A binder at this site faces a mixed chemical problem: arginines on strands and a helix, an aspartate-rich loop, and aromatic and proline surfaces among them. It must accommodate both kinds of charge while fitting closely against the nonpolar patches. The target is a DUF3293 domain-containing protein from Acetobacteraceae, and the binder is an antibody Fv, numbered sequentially along each chain.

Target sequence: MVAAAQRWRAAYAATTYRARYRGRRVAVRLGQRGPGWVGQGAFVTGWNPRSVVQGRPANHRAQARLRAVLRGQGLRLAEGFGQPDDDHPGEPMLLAFPLRPALAARIGRAFRQNAVLLVAPRRPARLLWLR

Starting antibody: VH: EVQLQESGPSLVKPSQTLSLTCSVTGDSITKGYWSWIRKFPGNKLEYMGYISSSGNTYYHPSLKSRISITRDTSKNQYYLQLNSVTTEDTATYYCARRRFAYWGQGTSVTVSS VL: DIVLTQSPATLSVTPGDSVSLSCRASQSVHLALHWYQQKSHESPRLLIKYIDVLESGIPSRFSGSGSGTDFTLSINSVETEDFGMYFCQQMDQYLSTFGGGTKLEIK

Backbone model:
């Protein structure tokens, strides 16, 4: 369980997480601070649960369910994208804010994700490992 | 500074195999994904496929039966082979890093009797 | 394949005009939408990455906007060196696709 988290950490550290909200941009890597206007937030996704490639229709359905869950919590959502440094295809994500770590964890687990990326203006962005 | 240069024949006969080389300088091909893209007469671009940093390949479905992308890491080169060409394969062929900004100058290939 | 439809196919303008070029995707490409310029006998040149991030060395008269499936490249006050082909590209999938292009030509 812990060994699986260690294997994925390097991939997350080598990724830039981007989002856009009403014309404003976010680009964050592990260890960097998020913008003040986001406050406490998280990058979450329903795409490719457990890092297993799915068909686009299944992934689109998962993202739609994720959007509905996040909106049901009253959160703001920004369309996002995680892009690895090594040119590996990127992954659609959502930046949700304001979002507390405990709720981000529950949502990430419900969508069978390995981790969520926590973002804050005064703390370095960090992984919340879920498995 | 990464640079890419295509080389190979400019004329290939129908039914033969088109073979192109991309020579990469300025970085190791083991550190990125490397693509072949072609531009047909009439300015239509087609993404043919790529070879990953670990050597895995992904090909456009319409080409899957006749395309092969390989590499030689000791020469820092990667290659395109396209089998059983027809006149419809006449195009300018580019090598490119999958993530943009680094393209070769392109090489014009005509498939004709 | 994600199909990218660019419009118009040709845009004839006078230097100094401001223009907008459209790229529409058959399904969401999220943020993975990029713009290239290609002049005759040259390689494509990256202008804009991730919808609206200007590539280093590209003049500020170029800008991008849009989201999801509907994207625009804008050129404020076209200069003579801007005439040529413009392509959008999506990289949301393992295999990328390109739009059919817009030719920007002098009126």

The structures and binding outcomes here are all computer predictions, not measurements. Each variant is built on, and compared with, the best design so far, called the current lead.

The first variant has glutamate in place of heavy-chain Arg98 and glutamine in place of light-chain Tyr94. Basically, the pair pushes predicted binding far downward. In the current lead, Arg98 hydrogen-bonds to the backbone of target Asp87 and rests on Pro89, while Tyr94 covers target Val53 and Pro89. The variant has no reliable docked position. Glutamate may be repelled by the acidic loop, but the two mutations cannot be judged separately.

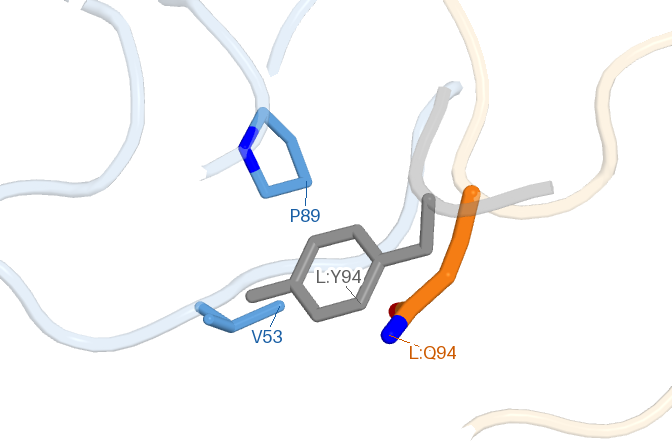
Glutamine in place of light-chain Tyr94, overlaid on the earlier design's pose near target Val53 and Pro89, with the old side chain gray, the new one orange and target residues blue. Dashes in these pictures mark polar contacts in a single prediction; the discussion ignores those that don't recur across predictions.

The change to glutamate in place of heavy-chain Ser53 and glycine in place of light-chain His30 hurts modelled binding. Glu53 gains a hydrogen bond to target His88, but Gly30 gives up the histidine's contacts with target Trp47 and Pro92. The antibody shifts, and heavy-chain Arg98 loses its hold on the acidic loop. Either mutation could be responsible.

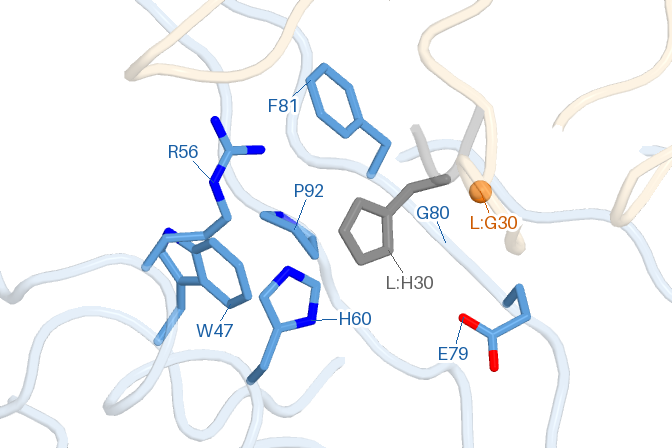
Glycine in place of light-chain His30, near target Trp47, Phe81 and Pro92.

All told, the variant with glycine in place of heavy-chain Arg98 and phenylalanine in place of light-chain Leu31 is predicted to bind far more weakly. No dependable pose emerges. Glycine removes a side chain that grips the loop, and phenylalanine may be too bulky for the leucine's seat on target Arg18, Ala19, Arg20, Gly80 and Phe81.

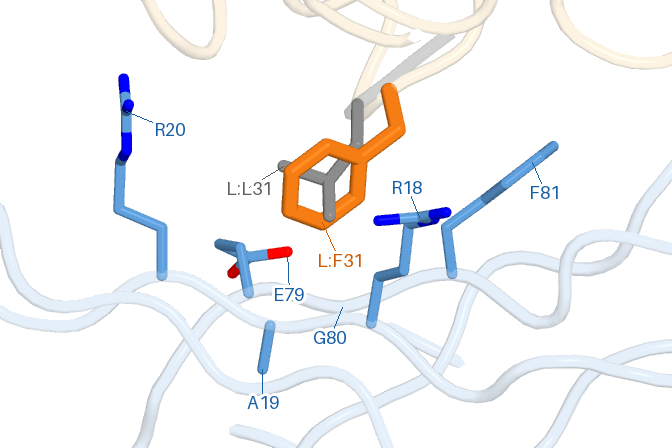
Phenylalanine in place of light-chain Leu31, beside target Arg18, Arg20 and Phe81.

The way I see it, serine in place of light-chain Leu31 is a large predicted loss for binding. Serine only grazes target Phe81, and neighboring light-chain contacts with target Arg18 and Arg20 also disappear. This single mutation suggests that the leucine's nonpolar bulk steadies the surrounding interface.

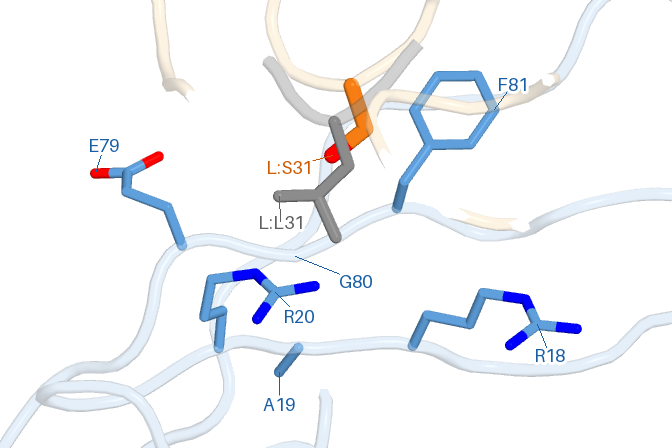
Serine in place of light-chain Leu31, beside target Arg18, Arg20 and Phe81.

With tyrosine in place of heavy-chain Arg99, predicted affinity stays about the same. The arginine's salt bridge to target Asp87 and hydrogen bond to the Asp85 backbone go, while tyrosine still lies against Gln83 and Asp87. The bridge seems dispensable, perhaps because heavy-chain Arg97 also pairs with Asp87.

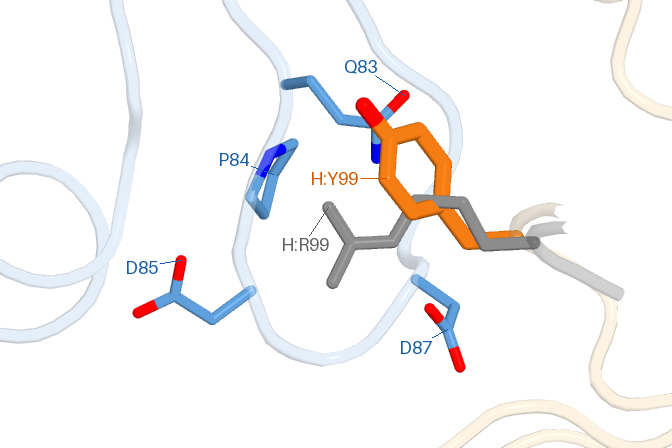
Tyrosine in place of heavy-chain Arg99, near target Gln83, Asp85 and Asp87.

When introduced into this binder, proline in place of heavy-chain Arg98 severely impairs modelled binding. Again the complex finds no trustworthy arrangement, this time after a lone mutation. Proline cannot donate the hydrogen bond to the target Asp87 backbone, and it may also distort CDR-H3.

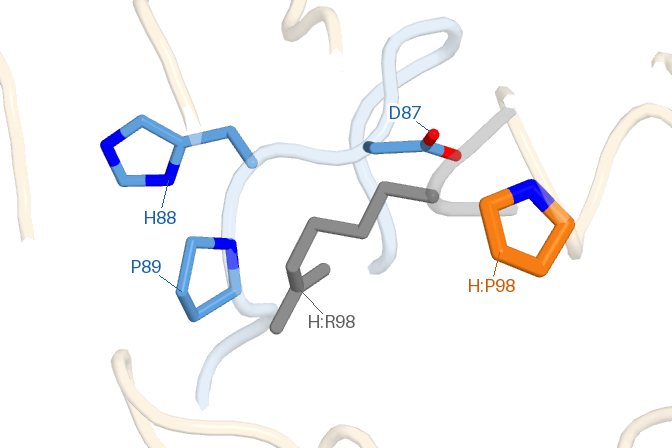
Proline in place of heavy-chain Arg98, near target Asp87, His88 and Pro89.

Basically, histidine in place of light-chain Tyr94 leaves predicted binding about where it was. The smaller ring keeps target Pro89 but lets go of target Val53, suggesting that the valine contact matters little.

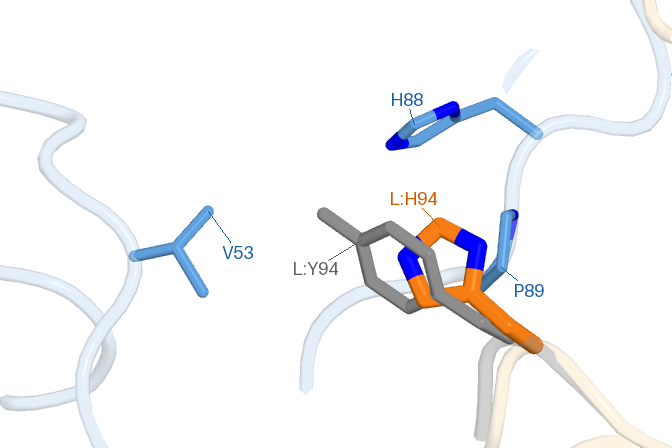
Histidine in place of light-chain Tyr94, near target Val53 and Pro89.

The change to serine in place of light-chain His30 helps computed binding, and this variant becomes the current lead. Serine trades contacts with target Trp47 and Pro92 for one with Phe81. A small polar side chain may fit more comfortably here, though the contacts alone do not explain the gain.

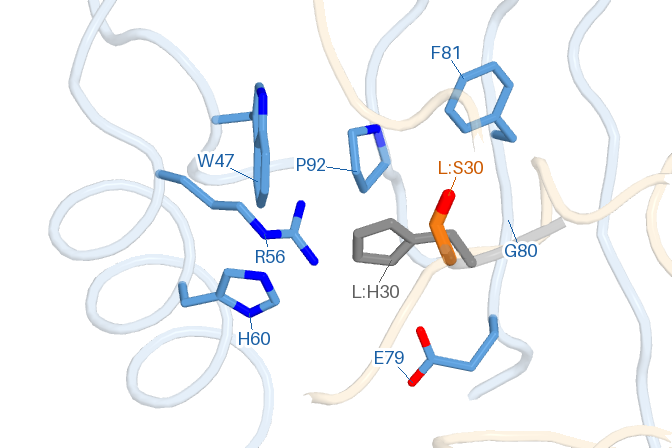
Serine in place of light-chain His30, among target Trp47, Glu79, Phe81 and Pro92.

All told, the variant with asparagine in place of heavy-chain Tyr33 is expected to bind much more weakly. The tyrosine lies along target Asp87, His88 and Pro89, whereas asparagine reaches only Asp87. Heavy-chain Arg97 also loses its salt bridge to that aspartate, so the ring probably helps hold the loop in position for its neighbors.

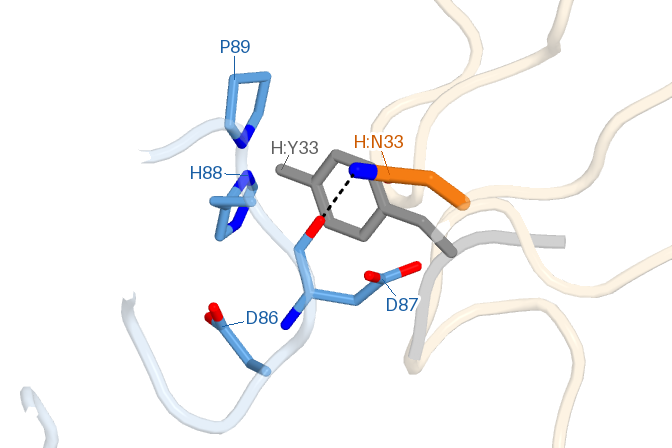
Asparagine in place of heavy-chain Tyr33, beside target Asp87, His88 and Pro89.

As I see it, proline in place of light-chain Leu31, with phenylalanine in place of light-chain Tyr94, is a large predicted loss. Proline keeps target Gly80 and Phe81 but no longer reaches Arg18 through Arg20 or Glu79. Phenylalanine keeps target Val53 but loses Pro89. The earlier serine result makes removal of the leucine a plausible cause, though both mutations may contribute.

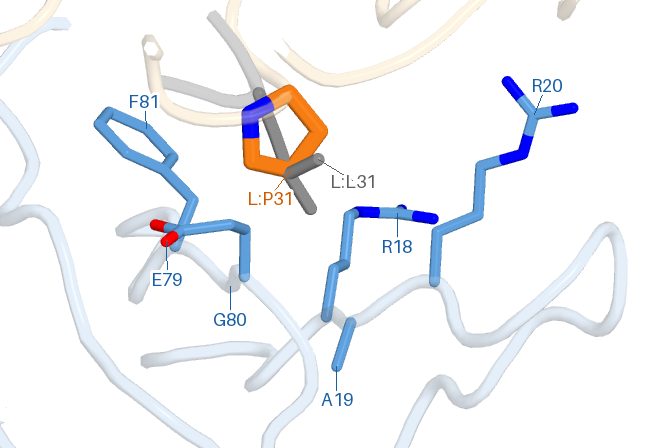
Proline in place of light-chain Leu31, beside target Arg20, Gly80 and Phe81.

With leucine in place of light-chain Asp92, affinity is predicted to increase, making this the current lead. A salt bridge to target Arg56 gives way to nonpolar contact with target Pro92. Meanwhile, light-chain Gln27 settles against target Arg56 and hydrogen-bonds to His60, and light-chain Ser30 bonds to target Glu79. Covering the proline and rearranging nearby contacts apparently outweigh the lost charge pair.

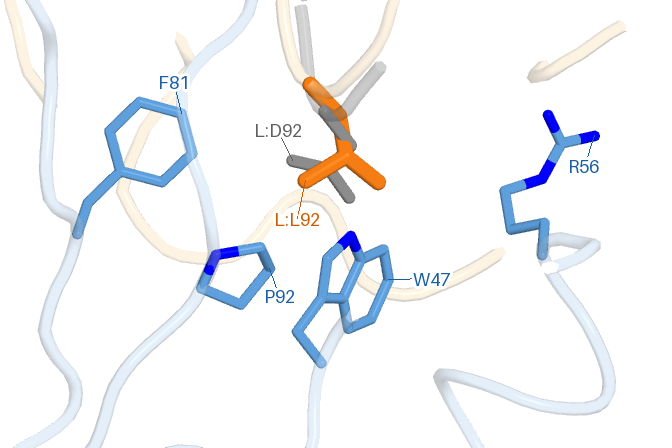
Leucine in place of light-chain Asp92, among target Trp47, Arg56, Phe81 and Pro92.

When introduced into this binder, asparagine in place of light-chain Tyr50 impairs predicted binding. The tyrosine spans target Arg18, Phe81 and Gln83, while asparagine merely brushes Arg18. A broad ring seems better suited to this stretch of strand surface.

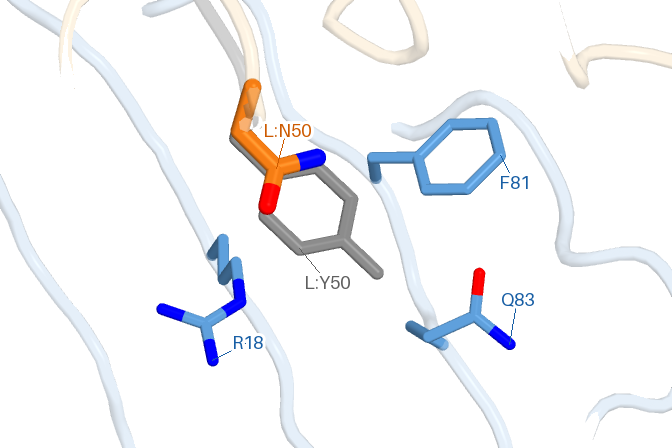
Asparagine in place of light-chain Tyr50, near target Arg18, Phe81 and Gln83.

Basically, valine in place of light-chain Tyr50 pushes modelled binding downward too. Valine touches target Arg18, and its backbone hydrogen-bonds to Arg20, but Phe81 and Gln83 are out of reach. Since polar and nonpolar replacements both fall short, the ring's size and shape probably matter.

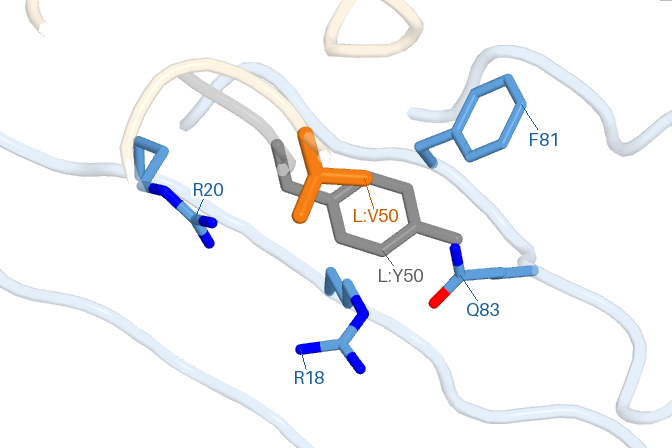
Valine in place of light-chain Tyr50, near target Arg18, Arg20, Phe81 and Gln83.

The change to arginine in place of light-chain Tyr94 is roughly neutral for predicted binding. Like histidine, arginine keeps target Pro89 and releases target Val53. The position appears to accept quite different side chains that can still reach the proline.

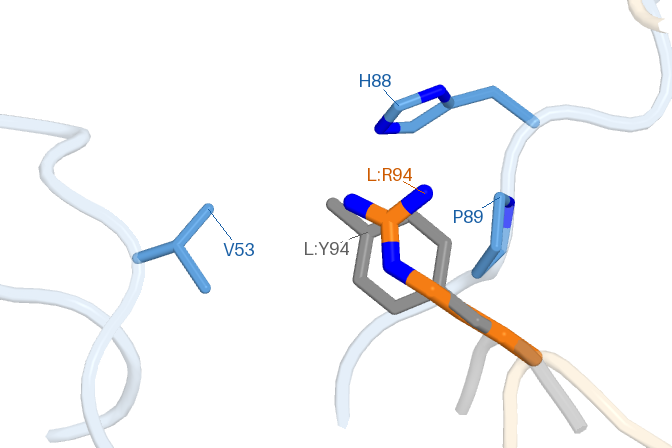
Arginine in place of light-chain Tyr94, near target Val53 and Pro89.

All told, the variant with serine in place of heavy-chain Arg99 and glutamate in place of light-chain Gln27 is predicted to bind more strongly, and becomes the current lead. Serine gives up the salt bridge to target Asp87, a loss already tolerated with tyrosine. Glutamate turns a hydrogen bond with target Arg56 into a salt bridge and keeps the bond to His60. That charge pairing is a plausible benefit, but neither mutation is tested alone.

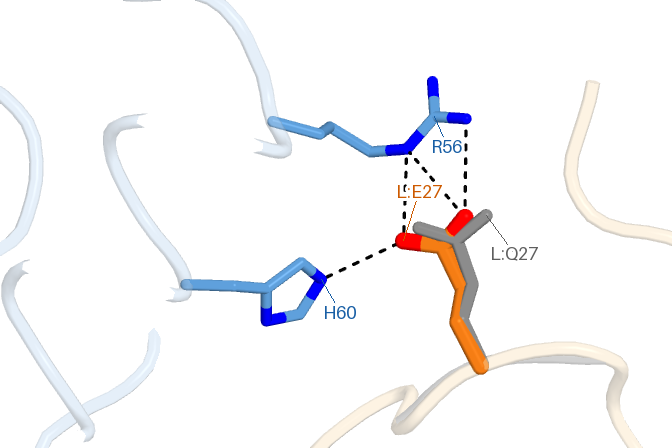
Glutamate in place of light-chain Gln27, beside target Arg56 and His60.

This variant is the best overall, with a confidently modelled interface and far better predicted binding than the start. It carries heavy-chain Ser99 and light-chain Glu27, Ser30 and Leu92.

Final antibody: VH: EVQLQESGPSLVKPSQTLSLTCSVTGDSITKGYWSWIRKFPGNKLEYMGYISSSGNTYYHPSLKSRISITRDTSKNQYYLQLNSVTTEDTATYYCARRSFAYWGQGTSVTVSS VL: DIVLTQSPATLSVTPGDSVSLSCRASESVSLALHWYQQKSHESPRLLIKYIDVLESGIPSRFSGSGSGTDFTLSINSVETEDFGMYFCQQMLQYLSTFGGGTKLEIK

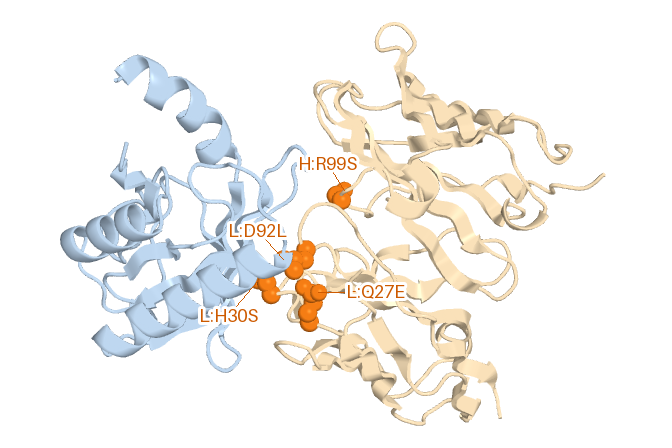
The whole final complex, with the target pale blue, the antibody pale orange and side chains that differ from the start as orange spheres.

At the target's acidic loop, the predictions favor an aromatic ring at heavy-chain 33 and arginine at heavy-chain 98. Along the target's strands, they favor leucine at light-chain 31 and a broad ring at light-chain 50. Heavy-chain Arg97 and light-chain Asp52 supply salt bridges, to target Asp87 and to target Arg20 and Arg25 respectively, though neither is tested by mutation.

Nearby, the predictions favor a small polar side chain at light-chain 30 and a nonpolar one at light-chain 92, against target Trp47 and Pro92. An acid at light-chain 27 may also help by pairing with target Arg56. Heavy-chain 99 and light-chain 94 allow some latitude. They disfavor shrinking heavy-chain Tyr33, light-chain Leu31 or light-chain Tyr50, and replacing heavy-chain Arg98, even where other salt bridges prove expendable.